The target is ABHD14B, a putative protein-lysine deacylase. The starting binder is an antibody Fv, a VH and VL pair that sits across several target loops and a short helical stretch around Leu161 and Asp162. Every structure and binding outcome described here was computed by a predictive model; none was measured.

Target, ABHD14B: MSVLLLHGIRFSSENWLHIGTLETLARAGCRAVAIDLPGLGQSKSAEAPAPVGELAPASFLKGVCEQLGLGPVVVISPSLSGMYSLPFLLQHQALVRAYVPVAPICTDRFTAEQYQSVTVPSLIVYGDQDAQLGEASLRNLSNLSNHSVVVMKGAGHPCYLDDPDTWHKALTGFLNTL

Starting Fv, VH then VL: VH: QVQLVQSGAEVKKPGASVKVSCKASGYTSTSLPISWVRQAPGQGLEWMGVIFRSGVTLYAQKLQGRVTMTTDTSTSTAYMELRSLRSDDTAVYYCARDISFRLGVWGQGTTVTVSS VL: DIQMTQSPSSLSASVGDRVTITCRASEDILDYLSWYQQKPGKAPKLLIYATDNLQTGVPSRFSGSGSGTDFTLTISSLQPEDFATYYCQQSLYYDTFGQGTKLEIK

Folding the sequences together gives this model.
């Protein structure tokens, strides 16, 4: 099972290594790849395909998966990365094994009917201290036809950085259902 | 209910280091993120960085390489160390509980004076 | 870095006045804007987060508005305890504070 890990605007792929998510996925038998999004992390010189807050082309993550030799992937998508993962999910759901949104942006850019057309198993994750993006993203993403929800008590917007143990338990529990 | 109590004032020479502590009391551990903010005399607030419960840190770009933030969960204490001090590092240093980038609880401040 | 510019840098007002302080970001910061109050010799106090959410325990005379690059703090009826310096803060990318607005008694 291949896993593609994205990140939020203040962060990078290195955070997944630091908190042990890459190790956790490897122990579960997954091929995990964490990338730095254009203009961020180690990709600061790369031109972003869209301004922050606007949808990226669905072909962007499709191209990333093709170049890395990734088949259908589990996509872990916090915050900023919603601008990349949501178009990819909606246009190319055959390339998505499962979707793990973590309080992503841009969830209001699609209709309830569009979300309902997605059959990809999804785990919606957010911190209960994340009143803005957490609640808004849940409201919109609850239209996904095949989803479950984990609300992380006491966690803020980067909830996986606030409580990695609860995050890893939720993630591995979800992956075991696939 | 949560209080953040910081270490006392420090006087340092240029080129030295300072390590300020921030102890949480009256509630559970320092597992919550702590940000550090400084304020030079007569100046505004300057964010220095944050340390998350996971140990992940983000530092202000101008302080990269000079600052280290750590925690000791057994004592519910966060630390900020600033190295290679200069006279323009003279400031009051605050710690604050940072939840989802909201600084809702602040320490009392620690005055650090750097003079030759 | 995202620059935060407050206006005015200082103002004088009387108890009971309606006061408006503005904050402008050099880049779009969505709704990642907070307001703090600081009195001399004290640590700052959070008033408003995410543009318009009132922090617990803060009086309802404080309100926030705006989006994108332009934000406003409003105090609907000044009280004696409201004379302080006010700071805005963006938290989208590497937290940046505005330079402050000093509110003085007239």
């Amino acid at each position: 099972m291949s896993v593609l890990l994205l990140h939020g605007i203040r962060f990078s792929s290195e955070n997944w290594l630091h908190i042990g998510t890459l190790e956790t996925l490897a122990r579960a038998g997954c091929r995990a790849v964490a990338i730095d999004l254009p203009g961020l992390g180690q990709s600061k010189s790369a031109e972003a395909p869209a301004p922050v807050g606007e949808l990226a082309p669905a072909s962007f993550l499709k191209g990333v998966c093709e170049q890395l030799g990734l088949g259908p992937v589990v996509v872990i998508s916090p915050s900023l990365s919603g601008m990349y993962s949501l178009p990819f999910l909606l246009q190319h759901q055959a390339l998505v094994r499962a979707y793990v949104p973590v309080a992503p942006i841009c969830t209001d850019r699609f209709t309830a009917e569009q979300y309902q057309s997605v059959t990809v198993p999804s785990l919606i994750v957010y911190g209960d201290q994340d009143a803005q993006l957490g609640e808004a993203s849940l409201r919109n993403l609850s239209n996904l036809s095949n989803h479950s929800v984990v609300v992380m008590k006491g966690a803020g917007h980067p909830c996986y950085l606030d409580d990695p143990d609860t995050w890893h338990k939720a993630l591995t529990g979800f992956l075991n259902t696939l | 209910q949560v209080q953040l109590v910081q270490s006392g004032a420090e006087v340092k020479k240029p080129g030295a280091s300072v390590k300020v502590s921030c102890k949480a009391s009256g509630y559970t551990s320092t597992s919550l993120p702590i940000s550090w903010v400084r304020q030079a005399p007569g100046q505004g607030l300057e964010w220095m960085g944050v340390i998350f419960r996971s140990g992940v840190t983000l530092y202000a770009q101008k302080l990269q390489g000079r600052v280290t933030m750590t925690t000791d969960t057994s004592t519910s204490t966060a630390y900020m160390e600033l190295r290679s001090l200069r006279s323009d590092d003279t400031a009051v240093y605050y710690c604050a509980r940072d939840i989802s980038f909201r600084l809702g609880v602040w320490g009392q401040g620690t005055t650090v004076t750097v003079s030759s | 870095d995202i620059q935060m510019t407050q206006s005015p840098s200082s103002l004088s007002a009387s108890v009971g006045d309606r006061v408006t302080i503005t904050c402008r970001a050099s880049e779009d910061i969505l709704d990642y804007l907070s307001w703090y109050q600081q009195k001399p010799g004290k640590a700052p106090k959070l008033l408003i987060y995410a543009t318009d959410n009132l922090q617990t325990g803060v009086p309802s005379r404080f309100s926030g508005s705006g989006s994108g690059t332009d934000f406003t703090l409003t105090i609907s009826s000044l009280q004696p305890e409201d004379f302080a310096t006010y700071y805005c803060q963006q938290s989208l990318y590497y937290d940046t504070f505005g330079q402050g607005t000093k509110l003085e008694i007239k």

Residues are numbered sequentially along each chain. In the starting model, VH CDR2 covered the target's Phe11, Leu161 and Asp162, with VH Arg53 forming a salt bridge to Asp163. VH CDR3 reached Gln129, Gly156 and His157. VL CDR3 lay over Ile9 and Arg10, where VL Asp95 paired with the arginine's charge. Each round tested one or more mutations on the parent sequence, meaning the best design so far.

The first round combined L58V, S100G and F101Y in VH with S91E in VL. For the Fv in complex with the target, this was a predicted affinity-reducing change, so the parent sequence stayed. Val58 still packed on the target's Arg10 and Phe11. Gly100 lost Ser100's contacts with Gly156 and His157, Tyr101 kept only His157, and VL Glu91 lost a backbone hydrogen bond to Arg10. Glycine's missing side chain probably contributed, but the four mutations can't be separated.

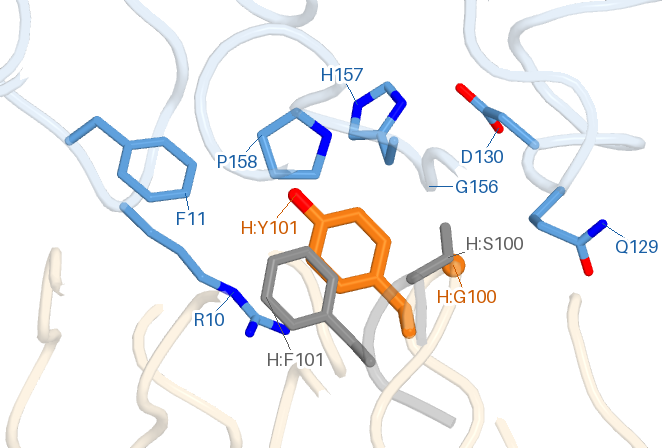
VH F101Y and S100G near target residues Phe11, Gly156, His157 and Pro158, with the old side chains in gray, the new ones in orange and the target's residues in blue. These views use one predicted model apiece and draw its polar contacts as dashes; the text goes by what most predictions agree on, which may be fewer bonds.

The next round changed one CDR2 residue, VH L58E. In this variant, predicted recognition of the target was better, and it became the parent sequence. Leu58 had packed on the target's Arg10 and Phe11; Glu58 gave up Phe11 but formed a salt bridge with Arg10. The likely reason is charge: an acidic side chain suits a basic neighbor better than a greasy one does.

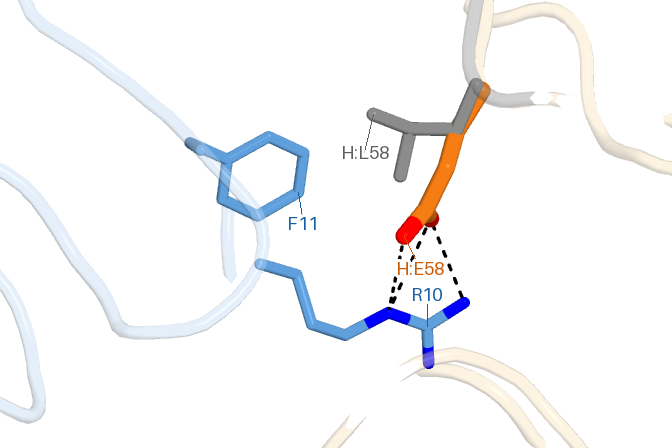
VH L58E beside target residues Arg10 and Phe11.

Then came three VH mutations together: L32R, I99T and F101W. Note: the combination was expected to weaken the complex with the target, and it was dropped. Arg32 gained a salt bridge with the target's Asp162 and a hydrogen bond to the backbone of Gly154, while Thr99 still packed on Gln129. Trp101, however, kept His157 but lost Arg10, Phe11 and Pro158. Tryptophan's extra bulk may fit poorly there, and the new contacts at Arg32 did not make up the difference.

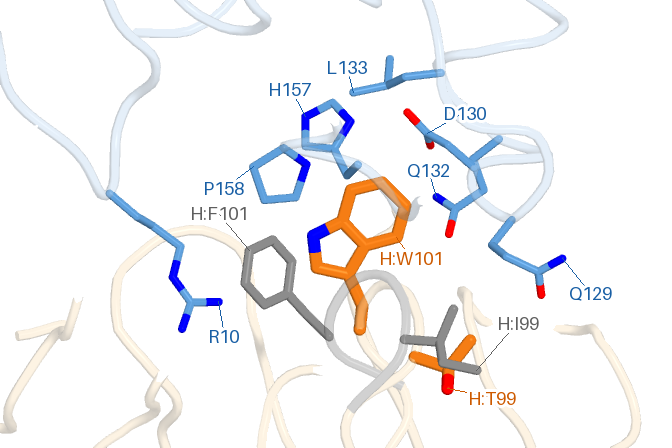
VH F101W and I99T near target residues Arg10, Gln129, His157 and Pro158.

The following round paired R53H and R102A in VH with L30H in VL. The variant was compared with the parent sequence, and its predicted binding was judged far worse. The model could not place it reliably, so there are no new contacts to read. In the parent, VH Arg53 formed a salt bridge with the target's Asp163, and VH Arg102 hydrogen-bonded to the backbone of Gln129. Alanine cannot make that side-chain bond, which may be part of the problem, though the blame can't be divided.

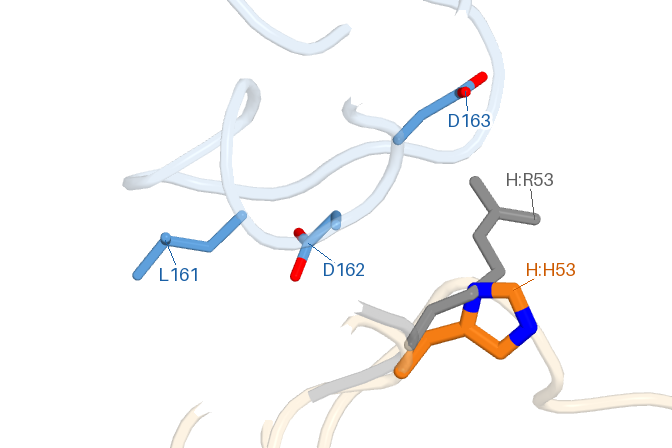
VH R53H near target residues Leu161, Asp162 and Asp163.

Another VH trio followed: P33Y, I99Q and S100F. Predicted binding after these mutations was far weaker, and the parent sequence held. Again the model gave no trustworthy placement. Pro33 had packed on the target's Asp162, Ile99 on Gln129, and Ser100 on Gly156 while bonding to the backbone of His157. Phenylalanine is much larger than serine and lacks its hydroxyl, a plausible handicap at position 100, but no single mutation can be singled out.

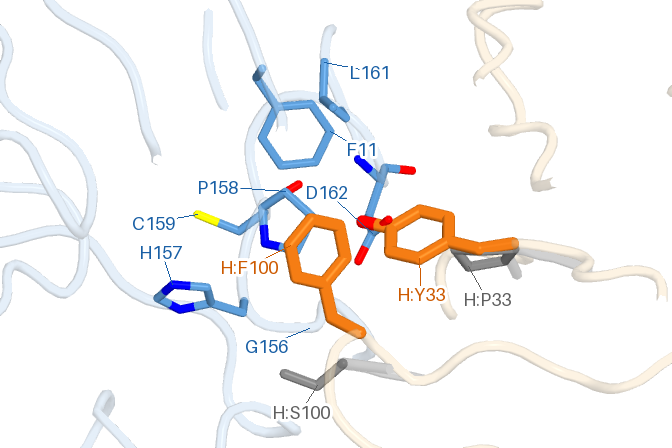
VH S100F and P33Y, laid onto the parent sequence's pose, near target residues Gly156, His157 and Asp162.

Attention moved to VL CDR1 with Y32F. Think of it as a predicted upgrade to binding, and the new parent sequence. Tyr32 had packed only on the target's Gln132; Phe32 packed on Gln132, Leu133 and His157. VH Ser100 also gained hydrogen bonds to Gln132, and VH Arg102 gained one to the side chain of Gln129. Losing a polar hydroxyl probably suits a spot that includes the greasy Leu133.

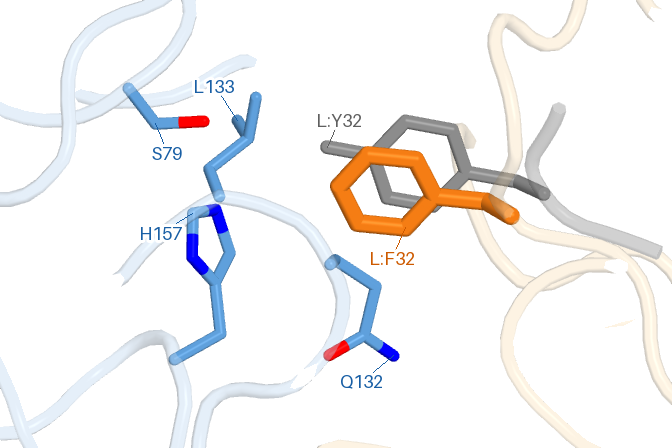
VL Y32F near target residues Gln132, Leu133 and His157.

Next door, VL D31T was tried alone. For the Fv in complex with the target, it was a predicted affinity-neutral change, and the parent sequence was kept. Both Asp31 and Thr31 made only slight contact with the target's Gln132, so there was probably little to gain or lose.

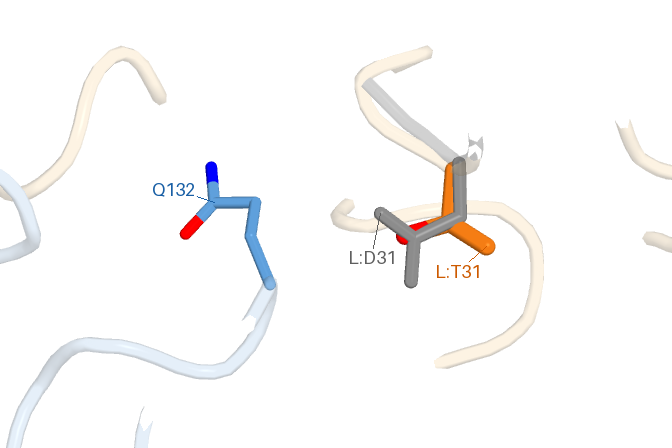
VL D31T beside target residue Gln132.

Back in VH CDR3, R102L was also tested alone. In this variant, predicted recognition of the target was poorer, and it was set aside. Arg102 had hydrogen-bonded to both the backbone and side chain of the target's Gln129; Leu102 made no lasting contact. VH Ser100 lost its bonds to Gln132 as well, while VL Asp31 gained one there. The simplest inference is that leucine's side chain cannot hydrogen-bond.

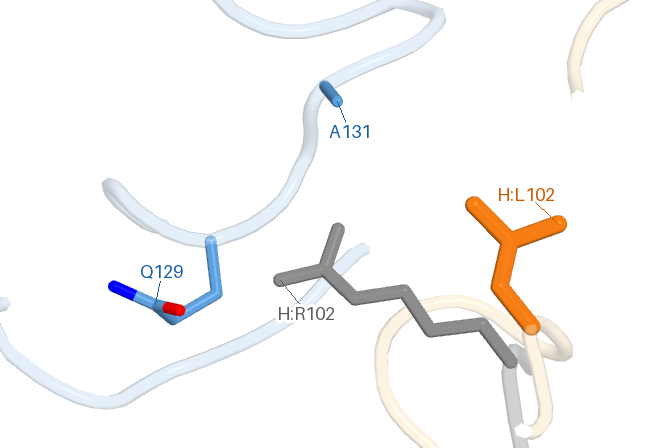
VH R102L near target residues Gln129 and Ala131.

A broader round joined G55L and L103F in VH with D31T and Y94P in VL. Note: the set was expected to strengthen the complex with the target, and all four mutations were carried forward. The contacts do not explain why. Leu55 grazed the target's His18 much as Gly55 had, Phe103 touched nothing on the target, and Thr31 matched Asp31. VL Pro94 even lost a backbone hydrogen bond to Arg10. D31T had been neutral alone, so the gain probably lies in the other three or in the combination.

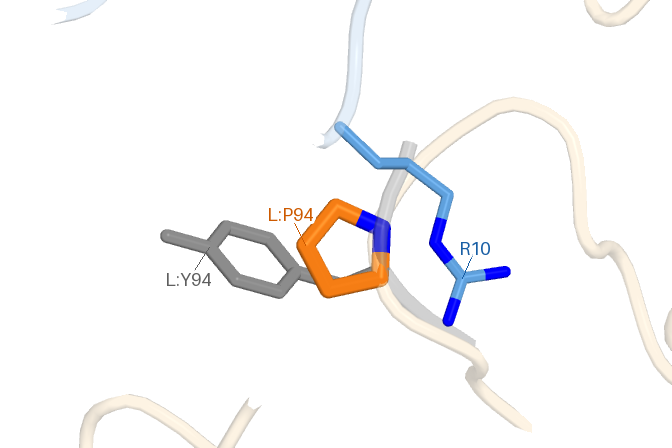
VL Y94P beside target residue Arg10.

VH S100A then removed a single hydroxyl. The variant was compared with the parent sequence, and its predicted binding was judged far worse. Ser100 had packed on the target's Gly156 and hydrogen-bonded to the backbone of His157; Ala100 only brushed the surface there. Nearby, VH Arg102 lost its bond to the Gln129 side chain, and VL Phe32 lost His157. The missing hydroxyl is the likely cause, since alanine is otherwise close to serine in size.

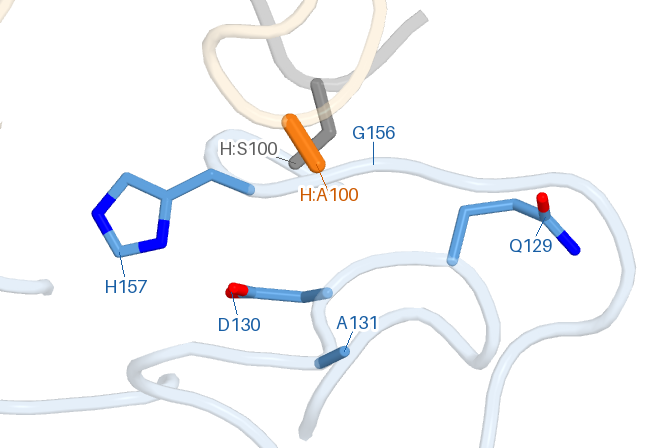
VH S100A near target residues Gln129, Gly156 and His157.

The next combination was R53G and R102K in VH with A50I in VL. Predicted binding after it was far weaker, and the parent sequence remained. The model could not settle on a placement. VH Arg53 had packed on the target's Asp162, VH Arg102 had bonded to Gln129, and VL Ala50 had packed on Ala131 and Gln132. Glycine offers no charged side chain to face the acidic Asp162, which may have hurt, but the three effects are tangled.

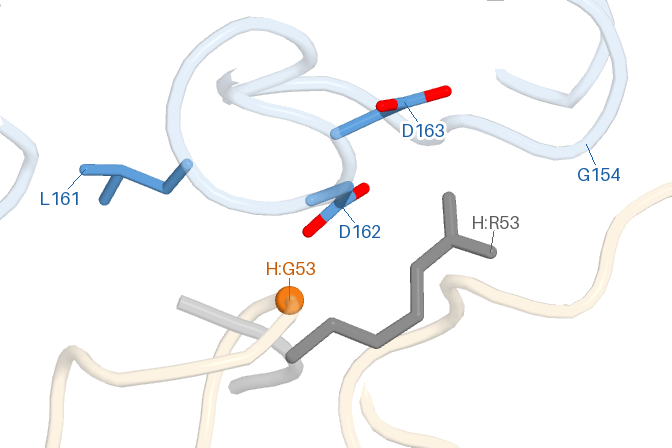
VH R53G near target residues Gly154, Leu161, Asp162 and Asp163.

VL I29V was a small trim in CDR1. Think of it as a predicted neutral mutation for binding; the parent sequence did not change. Neither Ile29 nor Val29 had a lasting contact with the target, and VL Ala50 lost its packing on Gln132 without visible cost. A slight change in size away from the interface would be expected to matter little.

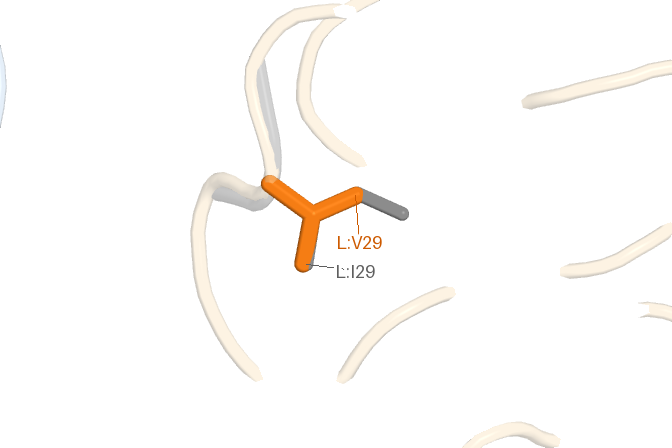
VL I29V, with no target residue close enough to be drawn.

Three VL CDR3 mutations came next: S91G, L92F and P94D. For the Fv in complex with the target, the set was a predicted affinity-enhancing change and became the parent sequence. Gly91 kept the backbone hydrogen bond to the target's Arg10, and Asp94 made another. Phe92 packed on Ile9, as Leu92 had, and also on Val52. The larger aromatic ring may account for that added packing, though credit for the gain is shared.

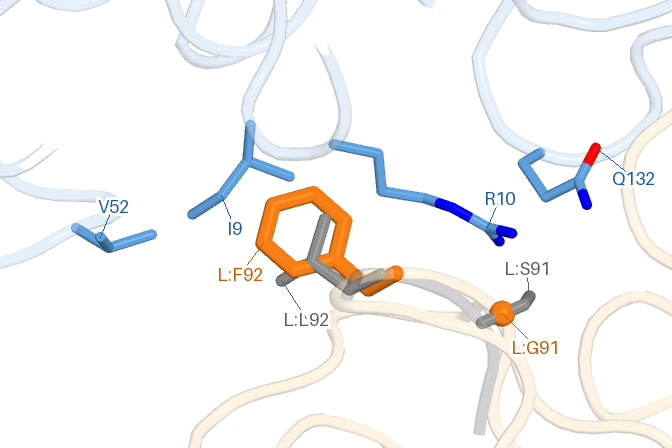
VL L92F and S91G near target residues Ile9, Arg10 and Val52.

Another round put R53K and F101I in VH with T31S in VL. In this variant, predicted recognition of the target was poorer, so it was not kept. Lys53 still packed on the target's Asp162 but lost the salt bridge with Asp163. Ile101 lost Phe101's packing on Arg10, Phe11, His157 and Pro158, while Ser31 behaved like Thr31. Isoleucine has no aromatic ring to cover that patch, a likely factor, but the mutations were not separated.

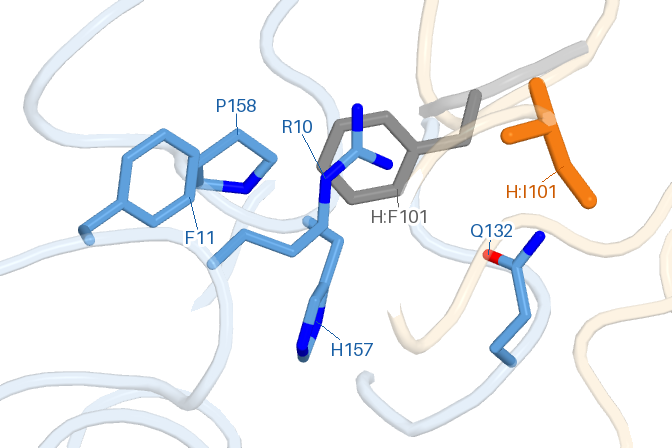
VH F101I near target residues Arg10, Phe11, His157 and Pro158.

The best design overall was therefore the one carrying S91G, L92F and P94D on top of the earlier gains, and it was predicted to bind far better than the starting Fv.

Final Fv, VH then VL: VH: QVQLVQSGAEVKKPGASVKVSCKASGYTSTSLPISWVRQAPGQGLEWMGVIFRSLVTEYAQKLQGRVTMTTDTSTSTAYMELRSLRSDDTAVYYCARDISFRFGVWGQGTTVTVSS VL: DIQMTQSPSSLSASVGDRVTITCRASEDILTFLSWYQQKPGKAPKLLIYATDNLQTGVPSRFSGSGSGTDFTLTISSLQPEDFATYYCQQGFYDDTFGQGTKLEIK

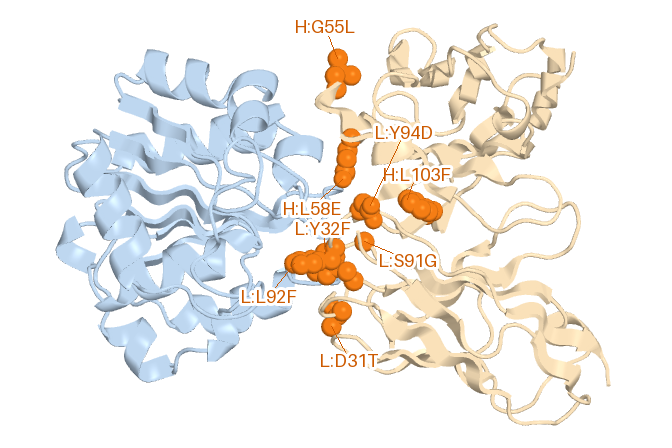
The whole final complex, with the target in pale blue, the binder in pale orange and the side chains that differ from the start as orange spheres.

What does this target want from a binder? The predictions most clearly favor serine at VH 100, where losing only the hydroxyl was very costly, and arginine at VH 102, where leucine lost the bonds to the target's Gln129. They also favor an acidic residue at VH 58 to meet Arg10, and phenylalanine at VL 32 to pack against Gln132, Leu133 and His157.

Other lessons are softer because mutations came together. Phenylalanine at VH 101 looks worth keeping: tyrosine, tryptophan and isoleucine all lost packing, each in a weaker combination. Arginine at VH 53 looks well matched to the acidic Asp162 and Asp163, since histidine, glycine and lysine all appeared in losing sets. In VL CDR3, phenylalanine at 92 and backbone bonds from 91 and 94 to Arg10 accompanied a gain, although an earlier gain came despite losing the bond at 94. VL 29 and 31 seem tolerant of small changes. The things to avoid are a bare or bulky residue at VH 100, and giving up the hydrogen bonds to Gln129.